Engineer: The target is a peptidase from Enterobacterales, with this sequence: MNRLDPTNNPTPAHELFHLYQYGYALFKQRWYLEGMAKWMETVFKPEEPVSIAMTAPVDCTAWYSQSYNGAIFWQGVVNHYSAIPVTLGPMTYSNQQPVFRKTVFSGGAMAAPLLTALSQQSTRLTQQYQRPMREWSEKQQHQPQDNETICGVVNQLLSTTP

The starting minibinder is: MNFSITIEELEEIVEEVFSEGYESLSDAFLKALEKLRERVSEEEAFYLVIFLSFIVLEKYEER

A model of the two together, with the target as the first chain:
Amino acid sequence: MNRLDPTNNPTPAHELFHLYQYGYALFKQRWYLEGMAKWMETVFKPEEPVSIAMTAPVDCTAWYSQSYNGAIFWQGVVNHYSAIPVTLGPMTYSNQQPVFRKTVFSGGAMAAPLLTALSQQSTRLTQQYQRPMREWSEKQQHQPQDNETICGVVNQLLSTTP
Amino acid sequence: MNFSITIEELEEIVEEVFSEGYESLSDAFLKALEKLRERVSEEEAFYLVIFLSFIVLEKYEER
């Protein structure tokens, strides 16, 4: 079996994806943290992912209690943001043969502006509370009021042309 | 658009990290990710994180 087959074994990468998320933002609300990591697993699957239709402004409140099912929300964000597709072609070996069965990737274009905006909000919160990033407890990172902060970032993203 | 990096180049990044040293699985991954982000856009890195994770895990488990 090809060891680089995320279609068939995505779970180890899910846990390491959290380190990527932590590099951007202090937030640990599960619909974002676990939902986005779970959504990332679906990127490599051949099935059409489950999503919701979105129009800005989105009411996020139904999602705040979700964990893995948040993947549906993040696919909806991706679909809205990538309505005009910005796609990447296949990942290849140096001989230009594709590494895996999926040869087209879309939706990643939202990643940079989303994660950057969350990083800016994390900076704002550290300044507002005079609490450096490393001093935020897990409980503080899960605070329900910061669900609205994440939702605000999403709505700003959805209001811009991709 | 194609990825700006091949799988062999990604494997070279991981090999470099393991030869330079690391303290843990998380440390190895973060060092590899930092090197990757120097070479690719954030859009590419977003997708490549998955492949990077598999390569790092496989190399780490060889120990």

Analyst: All structures and outcomes here are computed predictions, untested by experiment.

Engineer: With the starting binder as the template, what do Ser26Glu and Tyr47Arg do?

Analyst: Predicted affinity decreases. Binder Ser26 only grazes target Leu19, but Tyr47 lies against target Val43, Leu88 and Phe105 and hydrogen-bonds to the backbone of Ser106 through Gly108. Arginine may suit that site poorly, though the mutant cannot be placed reliably and neither mutation is isolated.

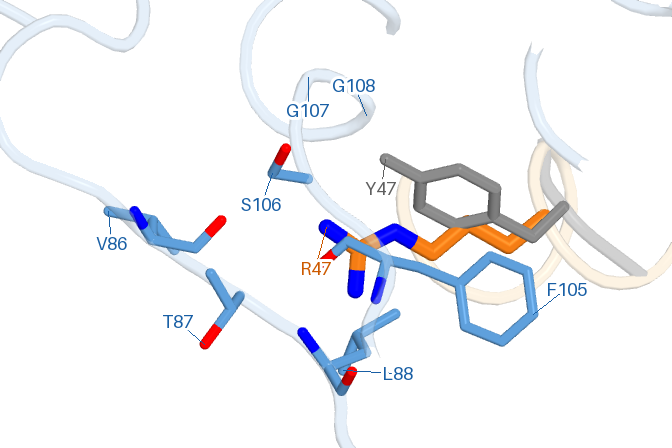
Tyr47Arg is overlaid on the template's pose near target Leu88 and Phe105, with the old side chain gray, the new one orange and target residues blue. Throughout, dashed lines are the polar contacts of just the one model drawn; the text goes by what most predictions agree on, which may be fewer bonds.

Engineer: What about Phe3Leu with Glu8Leu?

Analyst: The pair is predicted to be neutral, so the template stays. Binder Leu3 keeps target Leu88 and Met91 but loses Pro90 and Phe105, while Leu8 gives up target Tyr93 and Ser94. Those contacts may be dispensable, or offset by new packing from binder Tyr47 and Phe51.

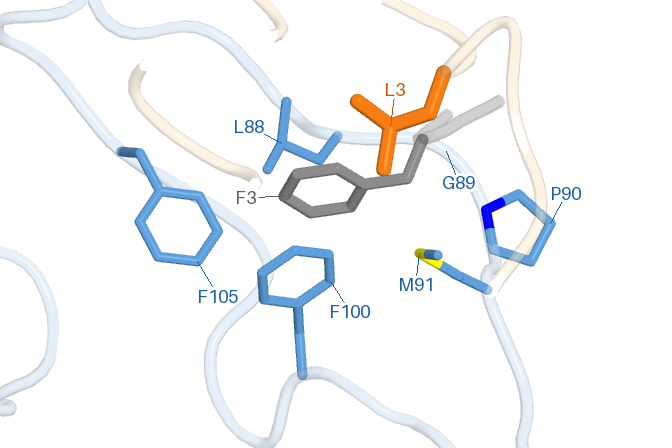
Phe3Leu is shown with target Leu88, Pro90, Met91 and Phe105.

Engineer: And Phe29Tyr, Tyr47Asp and Phe51Tyr together?

Analyst: This mutant is predicted to bind more tightly and becomes the template. The pose shifts, though binder Tyr29 retains target Leu16 and Leu19. Binder Asp47 packs less widely than tyrosine but still hydrogen-bonds to target Gly107 and Gly108, whose backbone amides plausibly suit a short carboxylate. Binder Tyr51 keeps target Met91 and Phe100 and adds a hydrogen bond to the Gly89 backbone. No single mutation can take the credit.

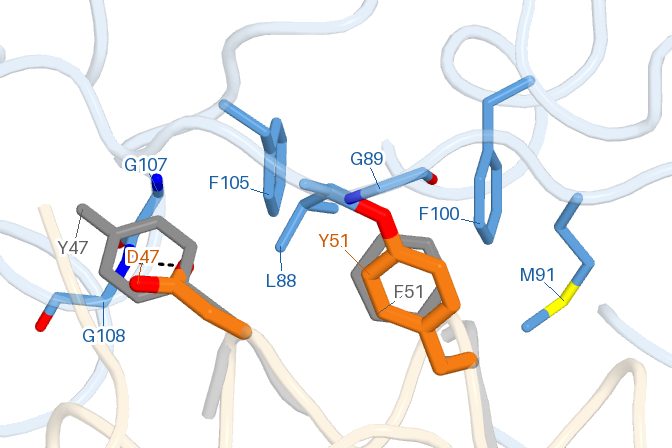
Tyr47Asp and Phe51Tyr appear near target Gly89, Met91, Gly107 and Gly108, with the old binder overlaid on the new pose.

Engineer: How does Val49Ser fare?

Analyst: It scores above the template and is kept. Serine touches target Tyr20 as valine does, and the backbone of binder Phe46 gains a hydrogen bond to that tyrosine. The smaller side chain may let Tyr20 settle against the helix.

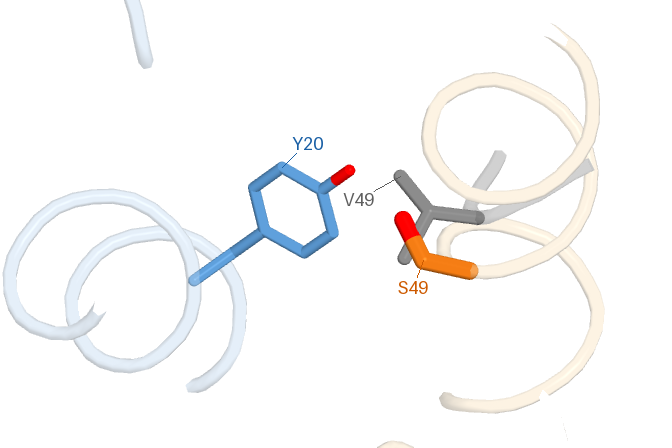
Val49Ser is shown beside target Tyr20.

Engineer: What does Glu62Arg do?

Analyst: Predicted affinity increases, and the mutation carries forward. Neither side chain, near the binder's C-terminus, holds a steady target contact. Binder Leu57 gains target Leu4 and Ala13 while binder Phe54 loses Ala13, but that does not clearly explain the gain.

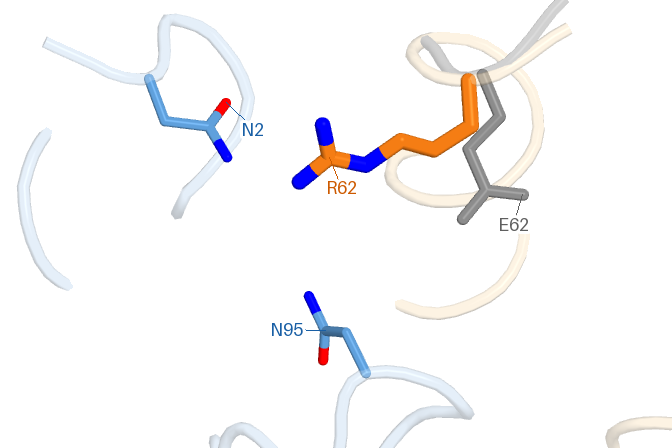
Glu62Arg appears with target Asn2 and Asn95, with the old binder overlaid on the new pose.

Engineer: And Glu43Met?

Analyst: It ranks about level and is not adopted. Both side chains rest on target Gly108 and Ala109, suggesting that this contact from the binder's third helix needs no charge.

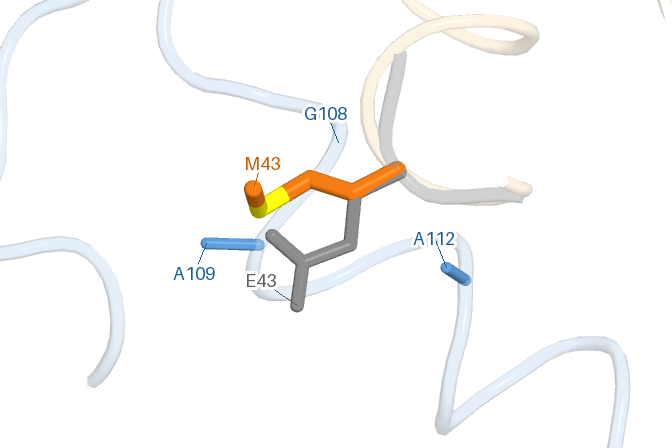
Glu43Met is shown with target Gly108, Ala109 and Ala112.

Engineer: What about Glu43Ile plus Phe46Met?

Analyst: Predicted affinity decreases sharply. Binder Ile43 loses target Ala109. Binder Met46 stays among target Phe17, Tyr20 and Trp39 but loses Gly107 and Leu115. A flexible chain probably fills this aromatic pocket less well than a ring, although the branched isoleucine may also contribute.

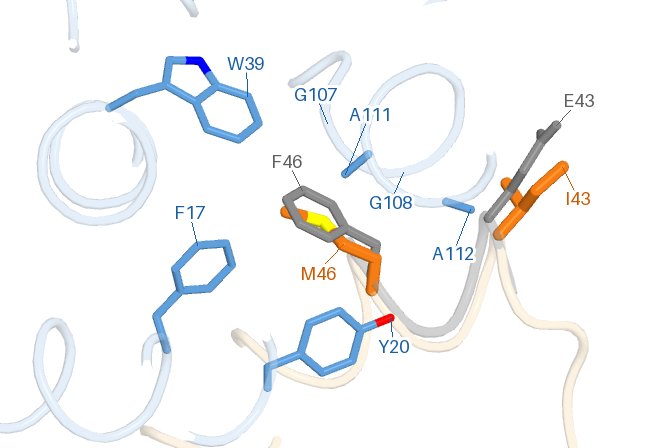
Phe46Met and Glu43Ile are shown with target Phe17, Tyr20, Trp39 and Gly108.

Engineer: How do Ser26Asp and Asp47Glu compare?

Analyst: They score far below the template. Binder Asp26 now packs against target Leu19, and Glu47 keeps the hydrogen bonds to target Gly107 and Gly108, but binder Phe46 loses target Leu115. The longer acid may displace its neighbor, or a charge beside Leu19 may be costly.

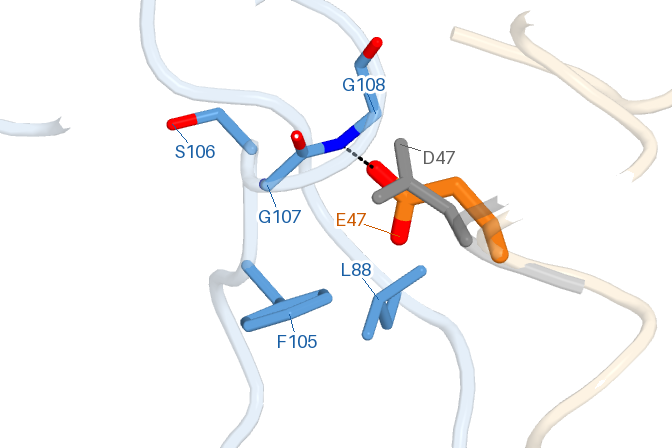
Asp47Glu is shown with target Phe105, Gly107 and Gly108.

Engineer: What happens with Tyr29Phe and Phe54Tyr?

Analyst: The mutant is predicted to bind much more weakly. Binder position 29 keeps the same partners, while position 54 trades target Tyr93 and Val99 for Leu4, Ala13 and Phe44. The added hydroxyl may push the ring into a poorer position, though removing the hydroxyl at 29 could matter too.

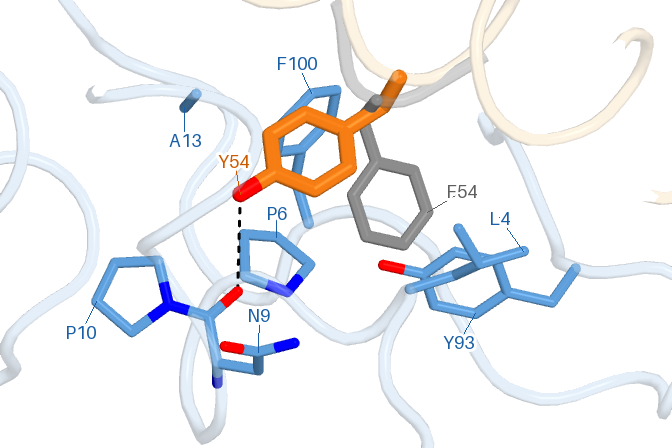
Phe54Tyr is shown with target Leu4, Pro6, Ala13 and Tyr93.

Engineer: And Leu33Thr with Asp47Glu?

Analyst: That ranks far worse, and no dependable pose emerges. In the template, Leu33 on the second helix packs against target Tyr20, which the smaller, polar threonine may cover poorly. Both mutants containing Glu47 fall steeply, which casts suspicion on it without isolating it.

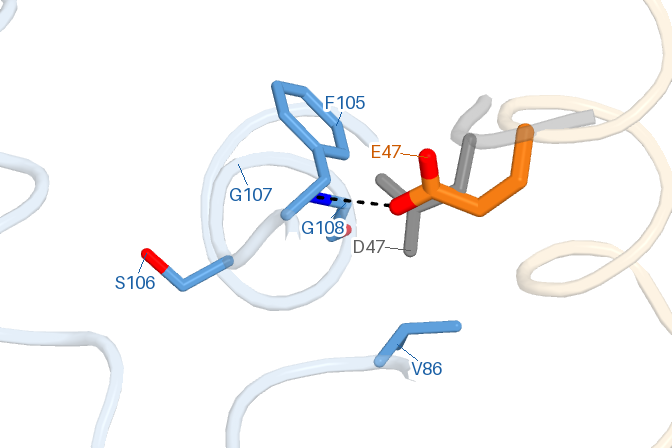
Asp47Glu appears beside target Val86 and Phe105 through Gly108.

Engineer: What does Arg37Tyr do alone?

Analyst: It is predicted to be strongly deleterious. Binder Arg37, on the second helix, packs against and hydrogen-bonds to target Tyr24. Tyrosine does both with Tyr24 and Tyr20, so the contacts do not explain the drop.

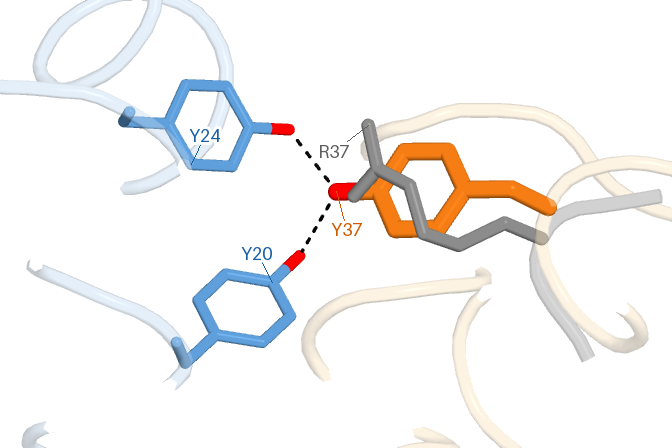
Arg37Tyr is shown with target Tyr20 and Tyr24.

Engineer: How about Glu42Gln and Phe54Gln?

Analyst: Together they are predicted to be beneficial, and both enter the template. Binder Gln42 keeps the hydrogen bond to target Tyr24 but loses the one to Thr116. Binder Gln54 leaves target Pro6, touches Phe44 and Val99, and hydrogen-bonds to Tyr93, while binder Glu58 gains hydrogen bonds to target Ser94. This polar network may outweigh the losses, which include binder Arg37's hydrogen bond to target Tyr24.

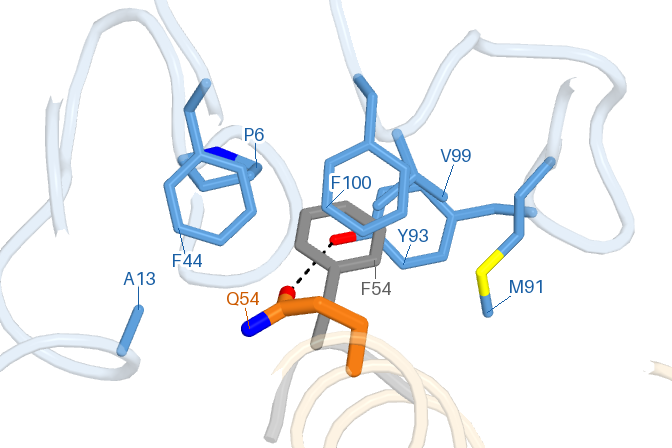
Phe54Gln is shown with target Phe44, Tyr93 and Val99.

Engineer: What comes of Phe3Tyr, Tyr51Ala and Glu58Ala?

Analyst: The mutant scores below the template. Binder Tyr3 keeps only target Leu88, losing Val86 and Thr87. Binder Ala51 gives up target Met91 and both packing and a backbone hydrogen bond with Leu88, while binder Ala58 loses target Tyr93 and Ser94. The alanines probably lack the reach, but the three effects cannot be separated.

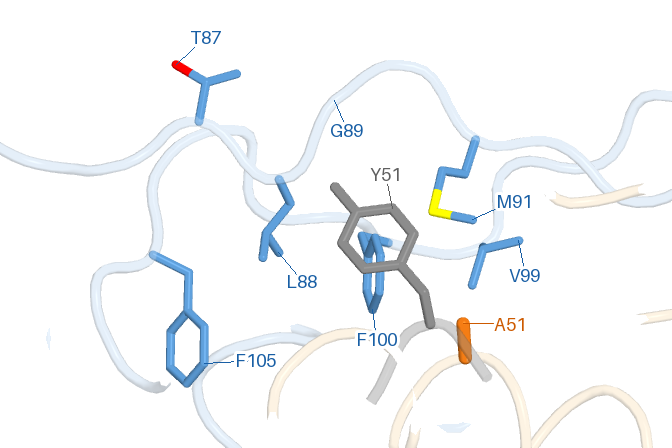
Tyr51Ala is shown with target Leu88, Met91 and Phe100.

Engineer: And Ile50Tyr?

Analyst: Predicted affinity decreases greatly. Binder Ile50 sits in a hydrophobic patch formed by target Met40, Val43, Phe44 and Phe100. Tyrosine is probably too bulky or polar there, although the mutant's placement is too uncertain to show this.

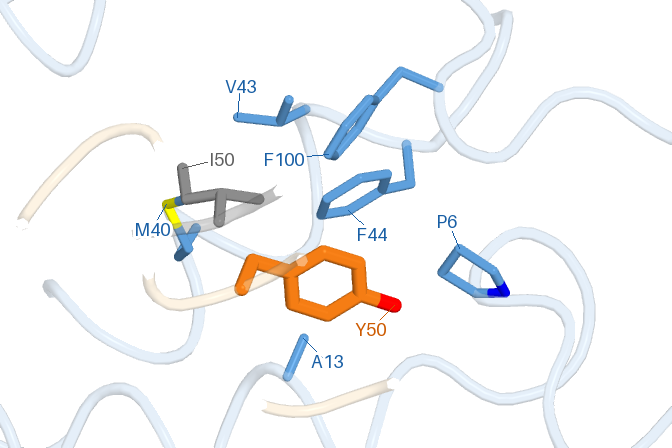
Ile50Tyr is shown with target Met40, Val43, Phe44 and Phe100.

Engineer: What about Phe3Lys, Asp47Asn and Gln54Tyr?

Analyst: The combination ranks far worse. Binder Lys3 loses the phenylalanine's hold on target Val86 through Leu88, and binder Asn47 hydrogen-bonds to target Gly108 but no longer Gly107. Binder Tyr54 swaps the hydrogen bond with target Tyr93 for one to the Asn9 backbone. Any of these changes could contribute.

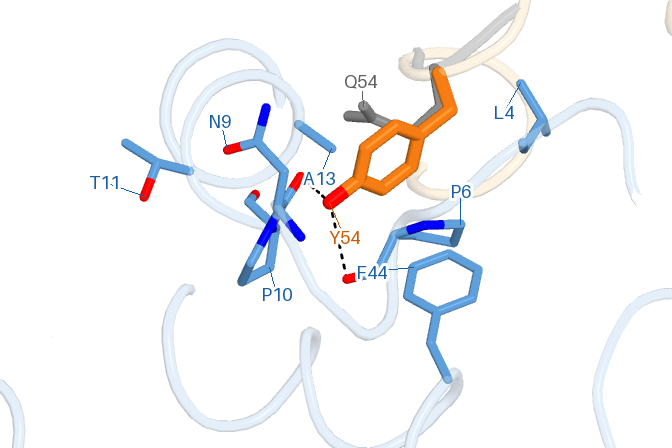
Gln54Tyr appears near target Leu4, Pro6, Asn9 and Ala13, with the old binder overlaid on the new pose.

Engineer: How do Phe46Val and Leu57Asp fare?

Analyst: This mutant is predicted to bind far more weakly and has no trustworthy pose. Valine probably underfills the pocket that binder Phe46 occupies, while aspartate puts a charge where binder Leu57 meets nonpolar target Leu4 and Pro12.

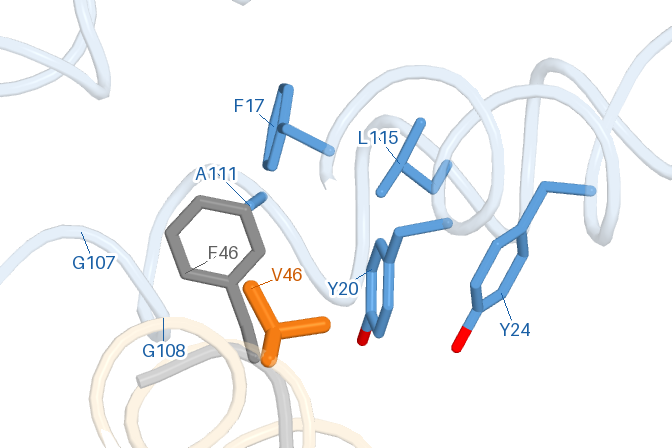
Phe46Val is overlaid on the template's pose near target Phe17, Tyr20, Ala111 and Leu115.

Engineer: Which design ranks best overall?

Analyst: The template carrying Phe29Tyr, Glu42Gln, Tyr47Asp, Val49Ser, Phe51Tyr, Phe54Gln and Glu62Arg. It ranks far better than the start, and its interface is predicted with confidence. Its sequence is: MNFSITIEELEEIVEEVFSEGYESLSDAYLKALEKLRERVSQEEAFDLSIYLSQIVLEKYERR

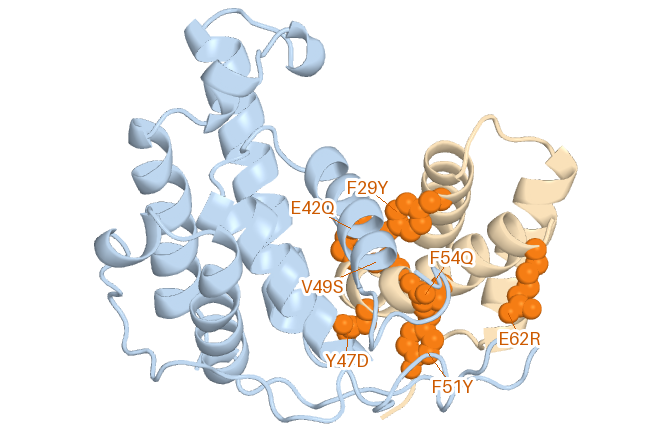
The final complex shows the target in pale blue and the binder in pale orange, with side chains that differ from the start as orange spheres.

Engineer: What does this target want from a binder?

Analyst: The predictions favor a third helix with a hydrophobic center: Phe46 among target Phe17, Tyr20 and Trp39, and Ile50 against target Met40, Val43 and Phe44. Around it they favor a small serine at binder position 49 and well-placed hydrogen bonds, from binder Asp47 to target Gly107 and Gly108, Tyr51 to the target's Leu88 backbone, Gln42 to target Tyr24, and Gln54 and Glu58 to target Tyr93 and Ser94. Arginine is favored at binder positions 37 and 62, for unclear reasons, and position 43 accepts glutamate or methionine.

The clearest things to avoid in the binder are tyrosines at 37 and 50. On the less certain evidence of combined mutations, the predictions also disfavor losing the ring at 46, lengthening or neutralizing Asp47, tyrosine at 54, alanine at 51 and 58, and charges at the nonpolar contacts made by positions 3 and 57.